The starting design is a nanobody that sits against methylated-DNA--[protein]-cysteine S-methyltransferase, a DNA repair protein, here from Nitrososphaerota. All structures and changes in binding described below are predictions, and none has been measured.

Target sequence: MKYLYLIFYHMKRQLKASDVYDILVRIPEGKVTTYGDIAKALGHPRASRAVGRILNSNPNPIIVPCHRVVMSNGSIGGYAFGKARKKGLLKKEGLRFMGDNMLHDFAGCRANLVKLS

Starting nanobody: QVQLVESGGGVVQPGRSLRLSCAASGFTSSDLAMGWYRQAPGKQRELVASISRRGVSKNYADSVKGRFTISRDNSKNTMYLQMNSLKPEDTAVYYCAKAEVGPSGTFRLYWGQGTQVTVSS

Here is the predicted structure of the unmutated complex.
């Protein structure tokens, strides 16, 4: 039991950019996810800021849709190419906003990462 | 057998236009984003433009913004790059790329063989 716990702990090693990208490419147009949801899905529930740093360095915008990752409160958050650009991309994908960069019907457009796997 | 086939490259004078095409085949029902990359001699491959599955979201490298237009026709499984006002700095091999999620759930980029674009006076 204790050895299995230590092995399991080591298996939760370093958060990799490729792991984040694997989740992101499955988020369809018209849906969003959050930094925290990605972090939880990868077994690193406290690593939301590390997820944010990985997404900010994304070399393949649109192909890896980091613009579909928002704050847990429904605010769009930052984007490597600016908030105005992020909002524009999301609006073209069918998302609506309630001012101050807050998503309308955030619960309805939030992807279920468990069902995507 | 996934396959990406580029066409439309060539040699042109500065200021002229070219249109690249990329025909995709053998991909699964889950169509993902596509993009054009280029690699000049001695340089790393760079993303030139990318386009979402439905074609509503696009991105361009700063060096081509306003001159190049990416588009796709999903009924033909074909992506296009209209390249206007070409400059010698645009000389490169242009590669089509398409994202796919493999059986293990791993994101992969699939690549075409490339098409040469040469802009010279």

Residues are numbered sequentially along each chain, without an antibody numbering scheme. Nanobody residues A33, Y37, L47 and S50 gather around the target loop that runs from N60 to I63. On one side, CDR3 meets the target helix carrying D22, V25 and R26. On the other, CDR2 reaches the target's E29, R85, K92 and E93. Each step mutates the parent sequence, meaning the best nanobody so far. Mutated residues always belong to the nanobody, and their contact partners to the target.

Step 1 is L32T/S50Y. L32 in CDR1 only grazes V25, while S50 in CDR2 hydrogen-bonds to the P61 backbone and rests against I63. Computed binding goes down sharply, and the variant has no reliable pose. A tyrosine is probably too large for the serine's place against the loop, though the two mutations cannot be judged separately.

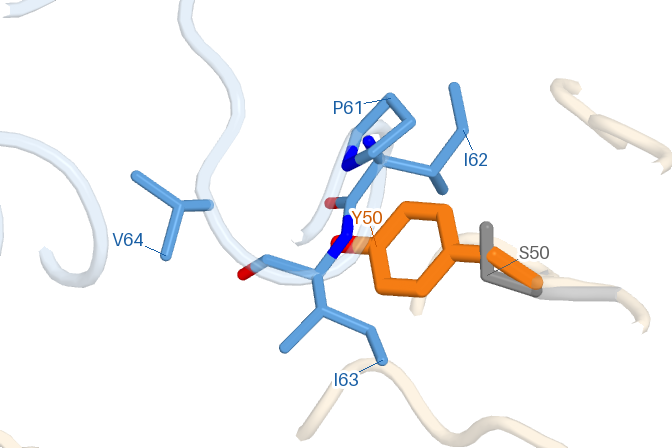
S50Y laid onto the parent's pose beside target P61, I62, I63 and V64, with the old side chain gray, the new one orange and target residues blue. Only one of the repeated predictions is pictured each time, with dashes for its possible hydrogen bonds; the text counts only contacts that most of the models share.

Step 2, F107W, enlarges a CDR3 ring that lies against D22, V25, I63 and V64, at a residue whose backbone hydrogen-bonds to D22. Computed binding is about level, and the parent sequence keeps F107. Tryptophan preserves these contacts and adds Y21, so the patch seems to have room for a larger ring without rewarding it.

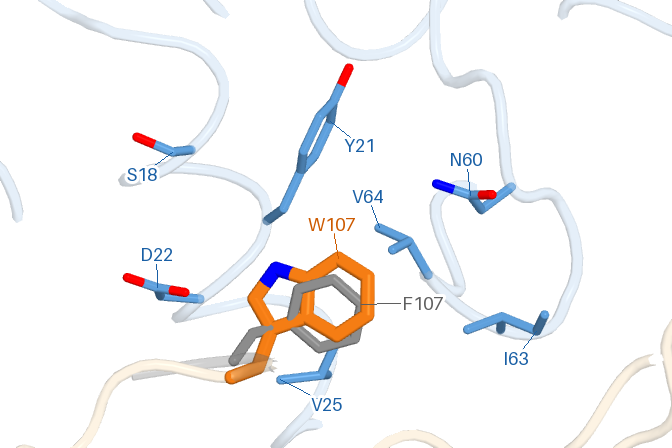
F107W among target Y21, D22, V25, I63 and V64.

In step 3, I51M replaces a CDR2 residue that scarcely reaches I62. Computed binding falls a long way, with no dependable placement on the target. So faint a contact does not explain the loss. The isoleucine may instead support the shape of CDR2 from within the nanobody.

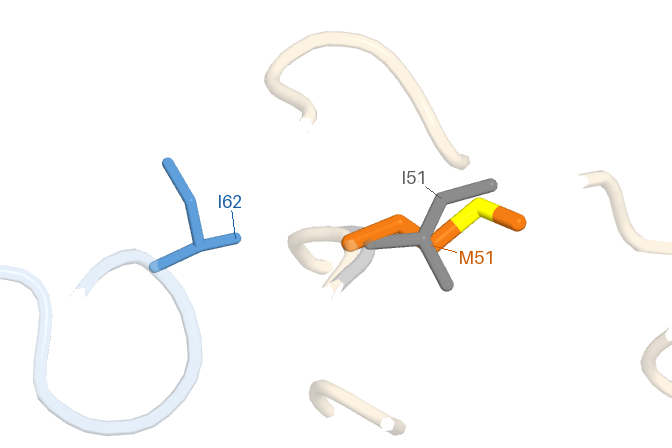
I51M overlaid on the parent's pose near target I62.

Step 4 is S57N, at a CDR2 serine that hydrogen-bonds to E93. Computed binding goes up, and N57 enters the parent sequence. Asparagine still bonds to E93, and it also lies against L89 and hydrogen-bonds to that residue's backbone. The longer amide side chain probably reaches a part of the helix that serine cannot. Elsewhere, nanobody R54 loses its backbone bond to E29, V56 leaves E93, and K65 is no longer near the like charge of R85.

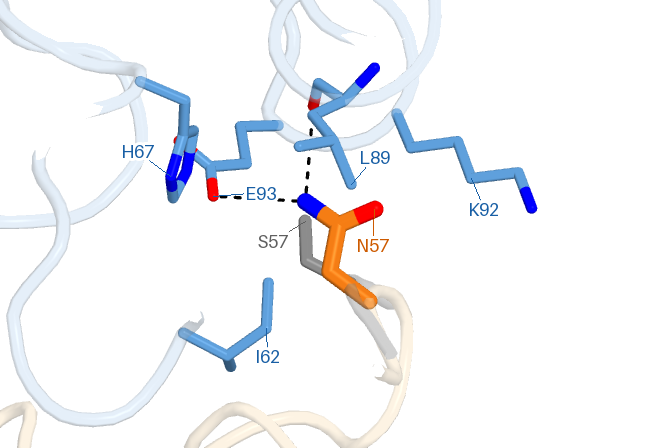
S57N with target L89, K92 and E93.

Step 5 combines D31G/V56L/F107V. D31 sits near the similarly negative E29, V56 leans on K92, and F107 covers D22, V25, I63 and V64. The result is a large drop in computed binding. G31 has no stable partner, L56 hardly meets K92, and V107 retains only V25. Losing the ring's broad hydrophobic contact is a plausible cause, although the other mutations may contribute.

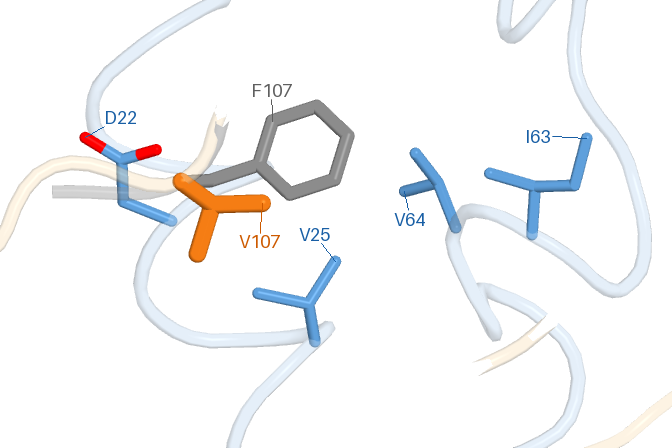
F107V with target D22, V25, I63 and V64.

Step 6, S50M/I51L/R53N, lies entirely in CDR2. S50 holds the P61 backbone and touches I63, while I51 and R53 just brush I62 and E29, respectively. Computed binding goes far down, and no trustworthy complex emerges. Methionine adds bulk and lacks the serine hydroxyl, and leucine moves the branch point at position 51. Either change could unsettle the fit around the target loop.

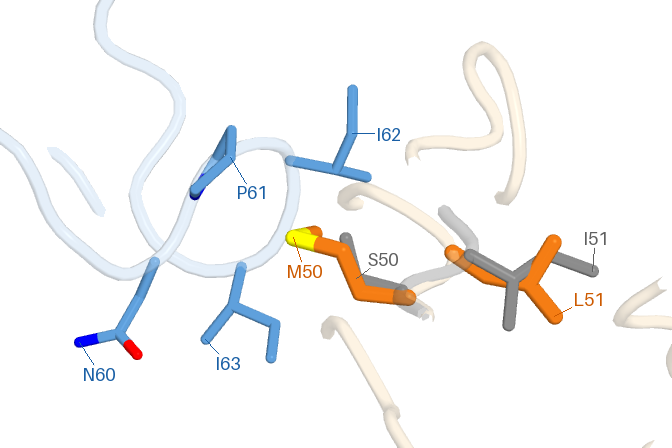
S50M and I51L superposed on the parent's pose by target N60, P61, I62 and I63.

Step 7 pairs S50F/G105W, changing the serine beside P61 and I63 and a CDR3 glycine whose backbone hydrogen-bonds to R26. Computed binding drops steeply, leaving the pose uncertain. Phenylalanine cannot supply the serine's side-chain hydrogen bond, and tryptophan may disfavor a backbone shape that glycine adopts easily.

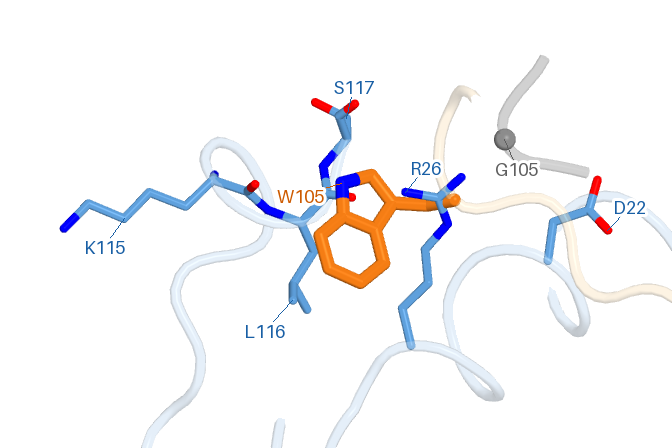
G105W laid onto the parent's pose, with target D22, R26 and K115 to S117.

Step 8 is L32I/N57R/F107D. L32 skims V25, N57 engages L89 and E93, and F107 spans the patch from D22 and V25 to I63 and V64. Computed binding is much lower, and the nanobody cannot be placed with confidence. Charge offers a possible reading: aspartate would bring a negative group to a largely hydrophobic patch beside D22, and arginine a positive one near K92.

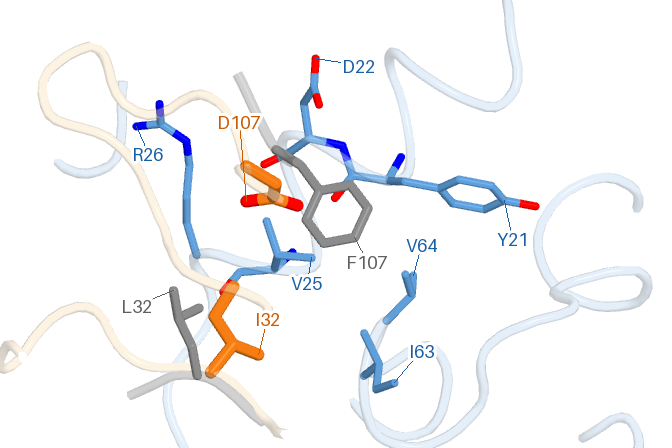
F107D and L32I on the parent's pose, near target D22, V25, I63 and V64.

Step 9 makes S52P/R53L/T106N. S52 hydrogen-bonds to E29, R53 lightly touches the same glutamate, and T106 has only marginal contact with D22 and R26. Computed binding goes down heavily, without a credible pose to inspect. Proline removes the hydroxyl and constrains the backbone, which could distort CDR2 where it faces E29, but its effect is not isolated.

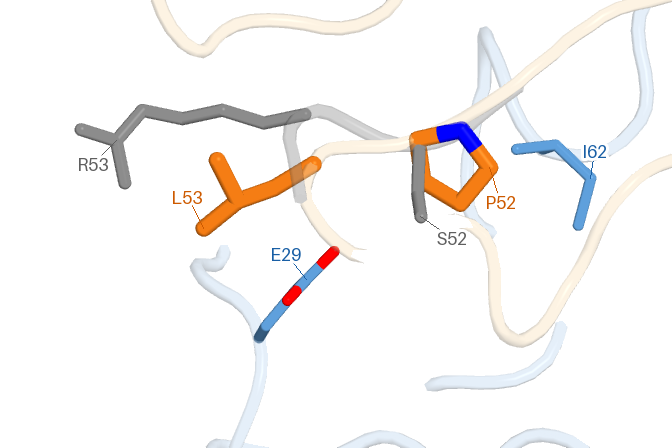
S52P and R53L overlaid on the parent's pose with target E29 and I62.

In step 10, V56D/G105W alters the valine resting on K92 and the glycine bonded to R26. A large fall in computed binding follows, and the binding geometry is unresolved. An aspartate might be expected to pair with K92, but any such benefit is not enough here. Both variants carrying G105W fare badly, which casts suspicion on it without proving it responsible.

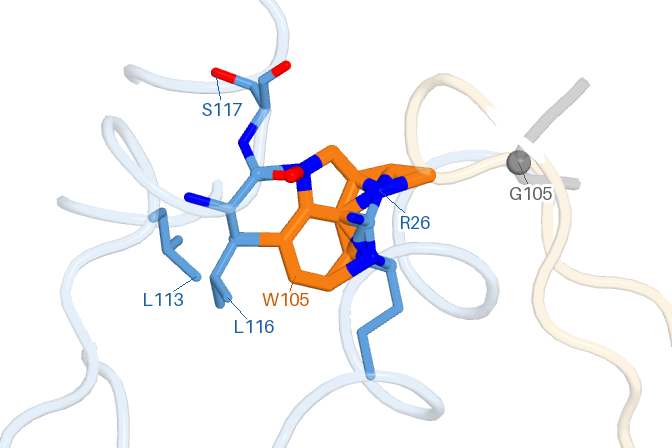
G105W with target R26, L113, L116 and S117.

Step 11 is S50T/T106V. S50 bonds to the P61 backbone and touches I63, and T106 sits at the fringe of D22 and R26. Computed binding goes down by a wide margin. Yet T50 keeps both serine contacts and V106 still grazes D22, while nanobody L109 gains I63 and L47 loses N60. These small shifts do not readily explain the loss. Even an extra methyl group may crowd position 50, or CDR3 may need the T106 hydroxyl.

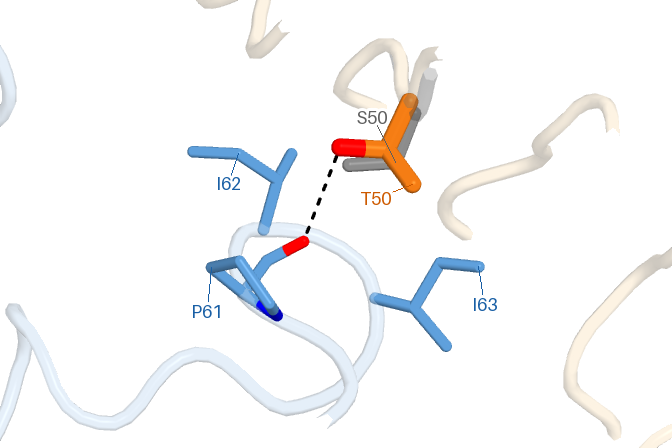
S50T beside target P61, I62 and I63.

Step 12 brings D31A/S50I/N59D. D31 is close to E29, S50 contacts P61 and I63, and N59 lies against P61. Computed binding sinks far below that of the parent sequence, and no pose is convincing. Isoleucine would remove the hydrogen bond at position 50 and add bulk, while aspartate would place a charge against the nonpolar proline ring. Every replacement of S50 so far is larger than serine and accompanies a large loss, though always alongside other mutations.

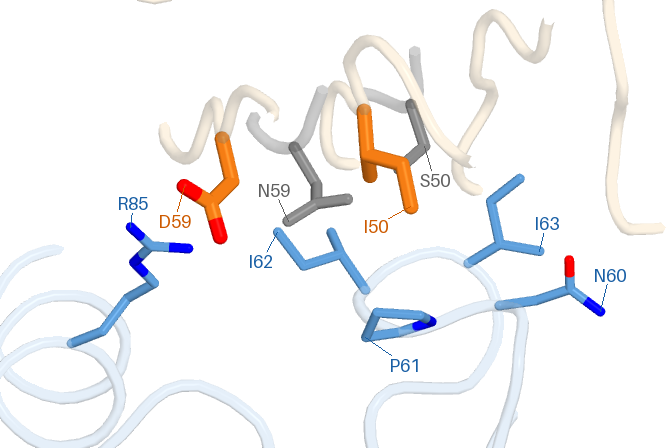
S50I and N59D with target N60 to I63 and R85.

Step 13 is G35Y/N57R. G35 in CDR1 is barely within reach of I63, and N57 hydrogen-bonds to E93 and the L89 backbone. Computed binding declines steeply, with no reliable model of the complex. A tyrosine may not fit where glycine leaves room for the target loop, and arginine may be too long to reproduce the asparagine's bonds.

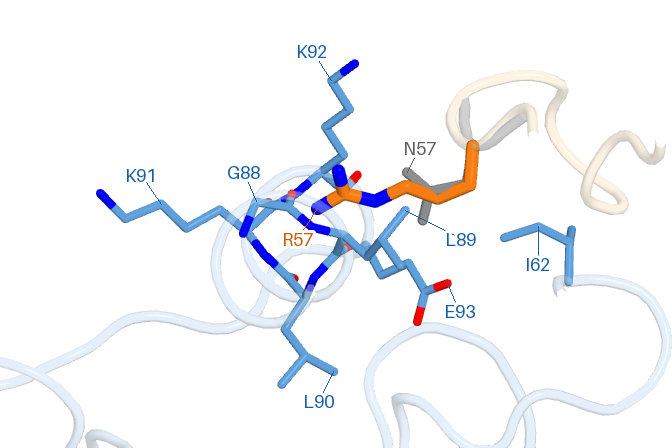
N57R superposed on the parent's pose beside target I62 and G88 to E93.

Step 14, D31S/R54S, changes two charged residues near E29: D31 shares its charge, and R54 forms a salt bridge with it. Computed binding rises, and both mutations join the parent sequence. S31 makes no lasting contact, while S54 hydrogen-bonds to E29 through both backbone and side chain. Nanobody R53 also gains a backbone bond to E29, and A33 loses I62. Relief of repulsion and closer hydrogen bonding may each help, and the pair shows that a salt bridge can be dispensable.

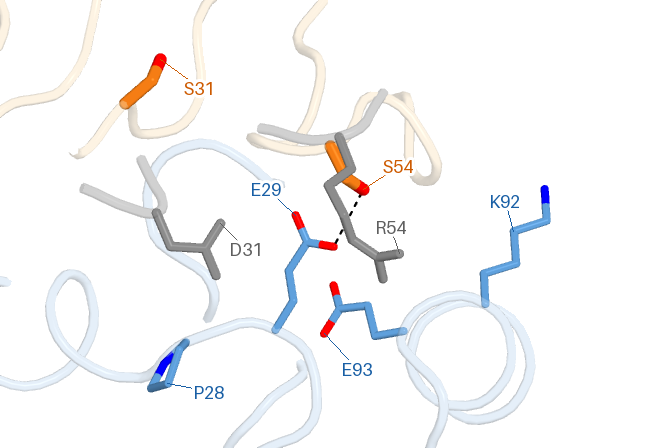
R54S and D31S with target P28, E29, K92 and E93.

Step 15 is L32Y/K58T/V101I. L32 glances off V25, the K58 backbone hydrogen-bonds to R85, and V101 has no steady partner in this parent sequence. Computed binding goes up, so all three are carried forward. Y32 has no persistent target contact, T58 keeps the backbone bond, and I101 now presses against V25 and R26.

The rest of CDR3 adjusts as well. A99 meets V25, the G102 backbone bonds to R26, and F107 leaves I63 and trades its bond to D22 for one with the S18 backbone. A closer fit along this helix is a likely reason for the gain, but no single mutation can take the credit.

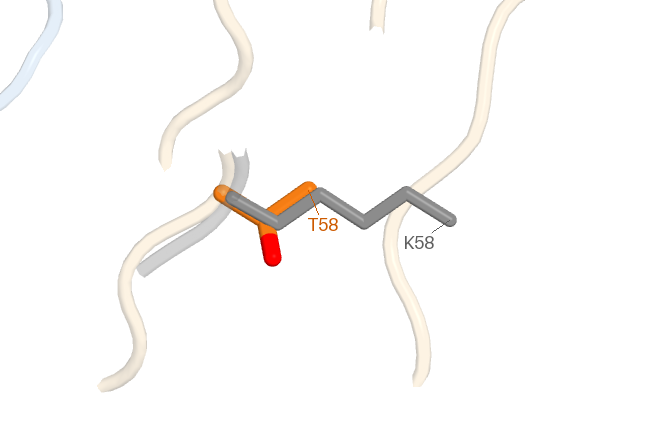
K58T, with no target residue close enough to be drawn.

In step 16, S54T adds a methyl group to the serine whose backbone and side chain bond to E29. Computed binding is essentially unchanged, and S54 stays. Threonine keeps the side-chain bond and rests against E29 but lacks the backbone bond, while nanobody R53 forms a salt bridge with E29. These changes may roughly cancel.

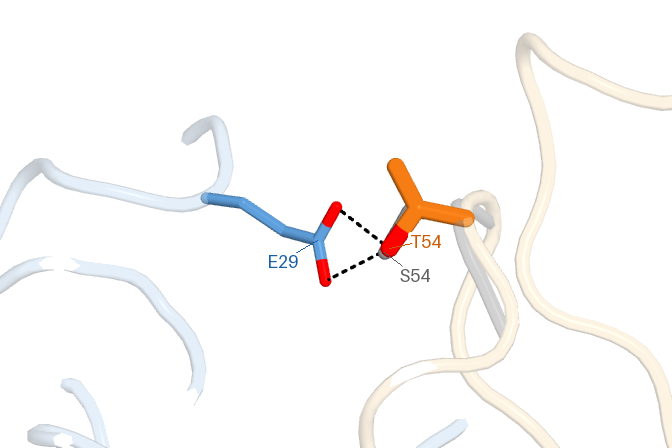
S54T beside target E29.

Step 17 is R53Y/V56E, at residues that lie against E29 and K92, respectively. Computed binding goes down greatly, and the parent sequence stands. Both new side chains only skim those partners, so E56 makes no salt bridge with K92. In CDR3, the bonds from G105 to R26 and F107 to D22 return, while the contacts that A99, G102 and F107 gained in step 15 disappear. Looser CDR2 packing may shift the whole nanobody.

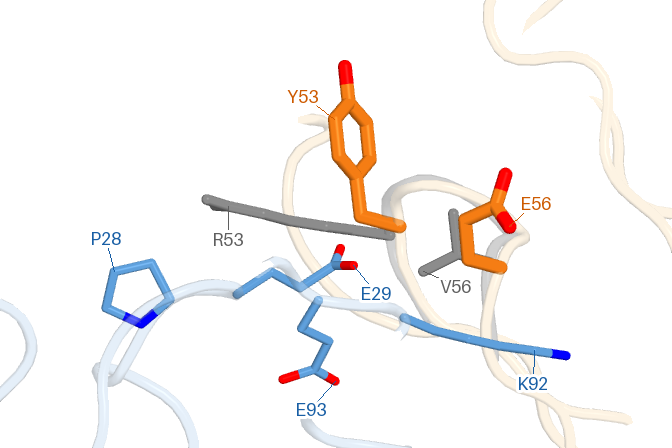
R53Y and V56E with target P28, E29, K92 and E93.

The best design is the one from step 15, which carries D31S/L32Y/R54S/S57N/K58T/V101I. Its computed binding is far above that of the start, and its interface is predicted with confidence.

Final nanobody: QVQLVESGGGVVQPGRSLRLSCAASGFTSSSYAMGWYRQAPGKQRELVASISRSGVNTNYADSVKGRFTISRDNSKNTMYLQMNSLKPEDTAVYYCAKAEIGPSGTFRLYWGQGTQVTVSS

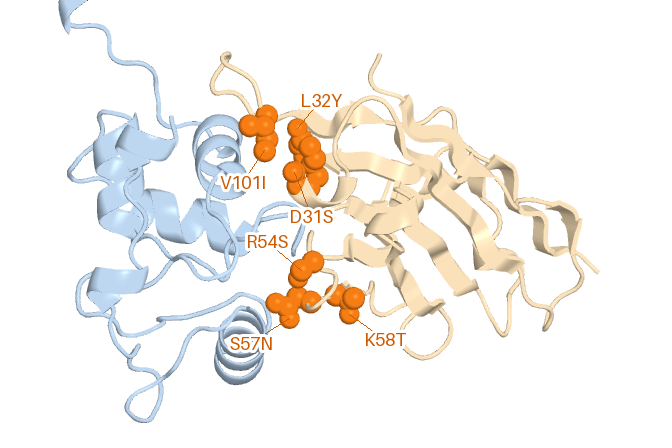
The whole final complex, with the target pale blue, the nanobody pale orange and the side chains that differ from the start as orange spheres.

Against this target, the predictions favor a binder that cradles the N60 to I63 loop with A33, Y37, L47 and N59, and with a small, hydrogen-bonding serine at 50. Along the target helix from S18 to R26, they favor hydrophobic cover from A99, I101 and an aromatic residue at 107, where phenylalanine and tryptophan do about equally well. Target E29 appears to suit small hydroxyl side chains at binder positions 52 and 54, with R53 alongside and a neutral residue at 31. Near target L89, K92 and E93, the preferred binder residues are valine at 56 and asparagine at 57, the latter being the only gain traced to a single mutation.

The clearest mutation to avoid is I51M, which sharply lowers computed binding on its own. Combined mutations also argue, less directly, against larger residues at 50, bulky rings in place of G35 or G105, proline at 52, arginine at 57, valine or aspartate at 107, and replacing R53 or V56. Overall, the predictions favor close fit and well-placed hydrogen bonds over simply setting an opposite charge beside each charged residue of the target.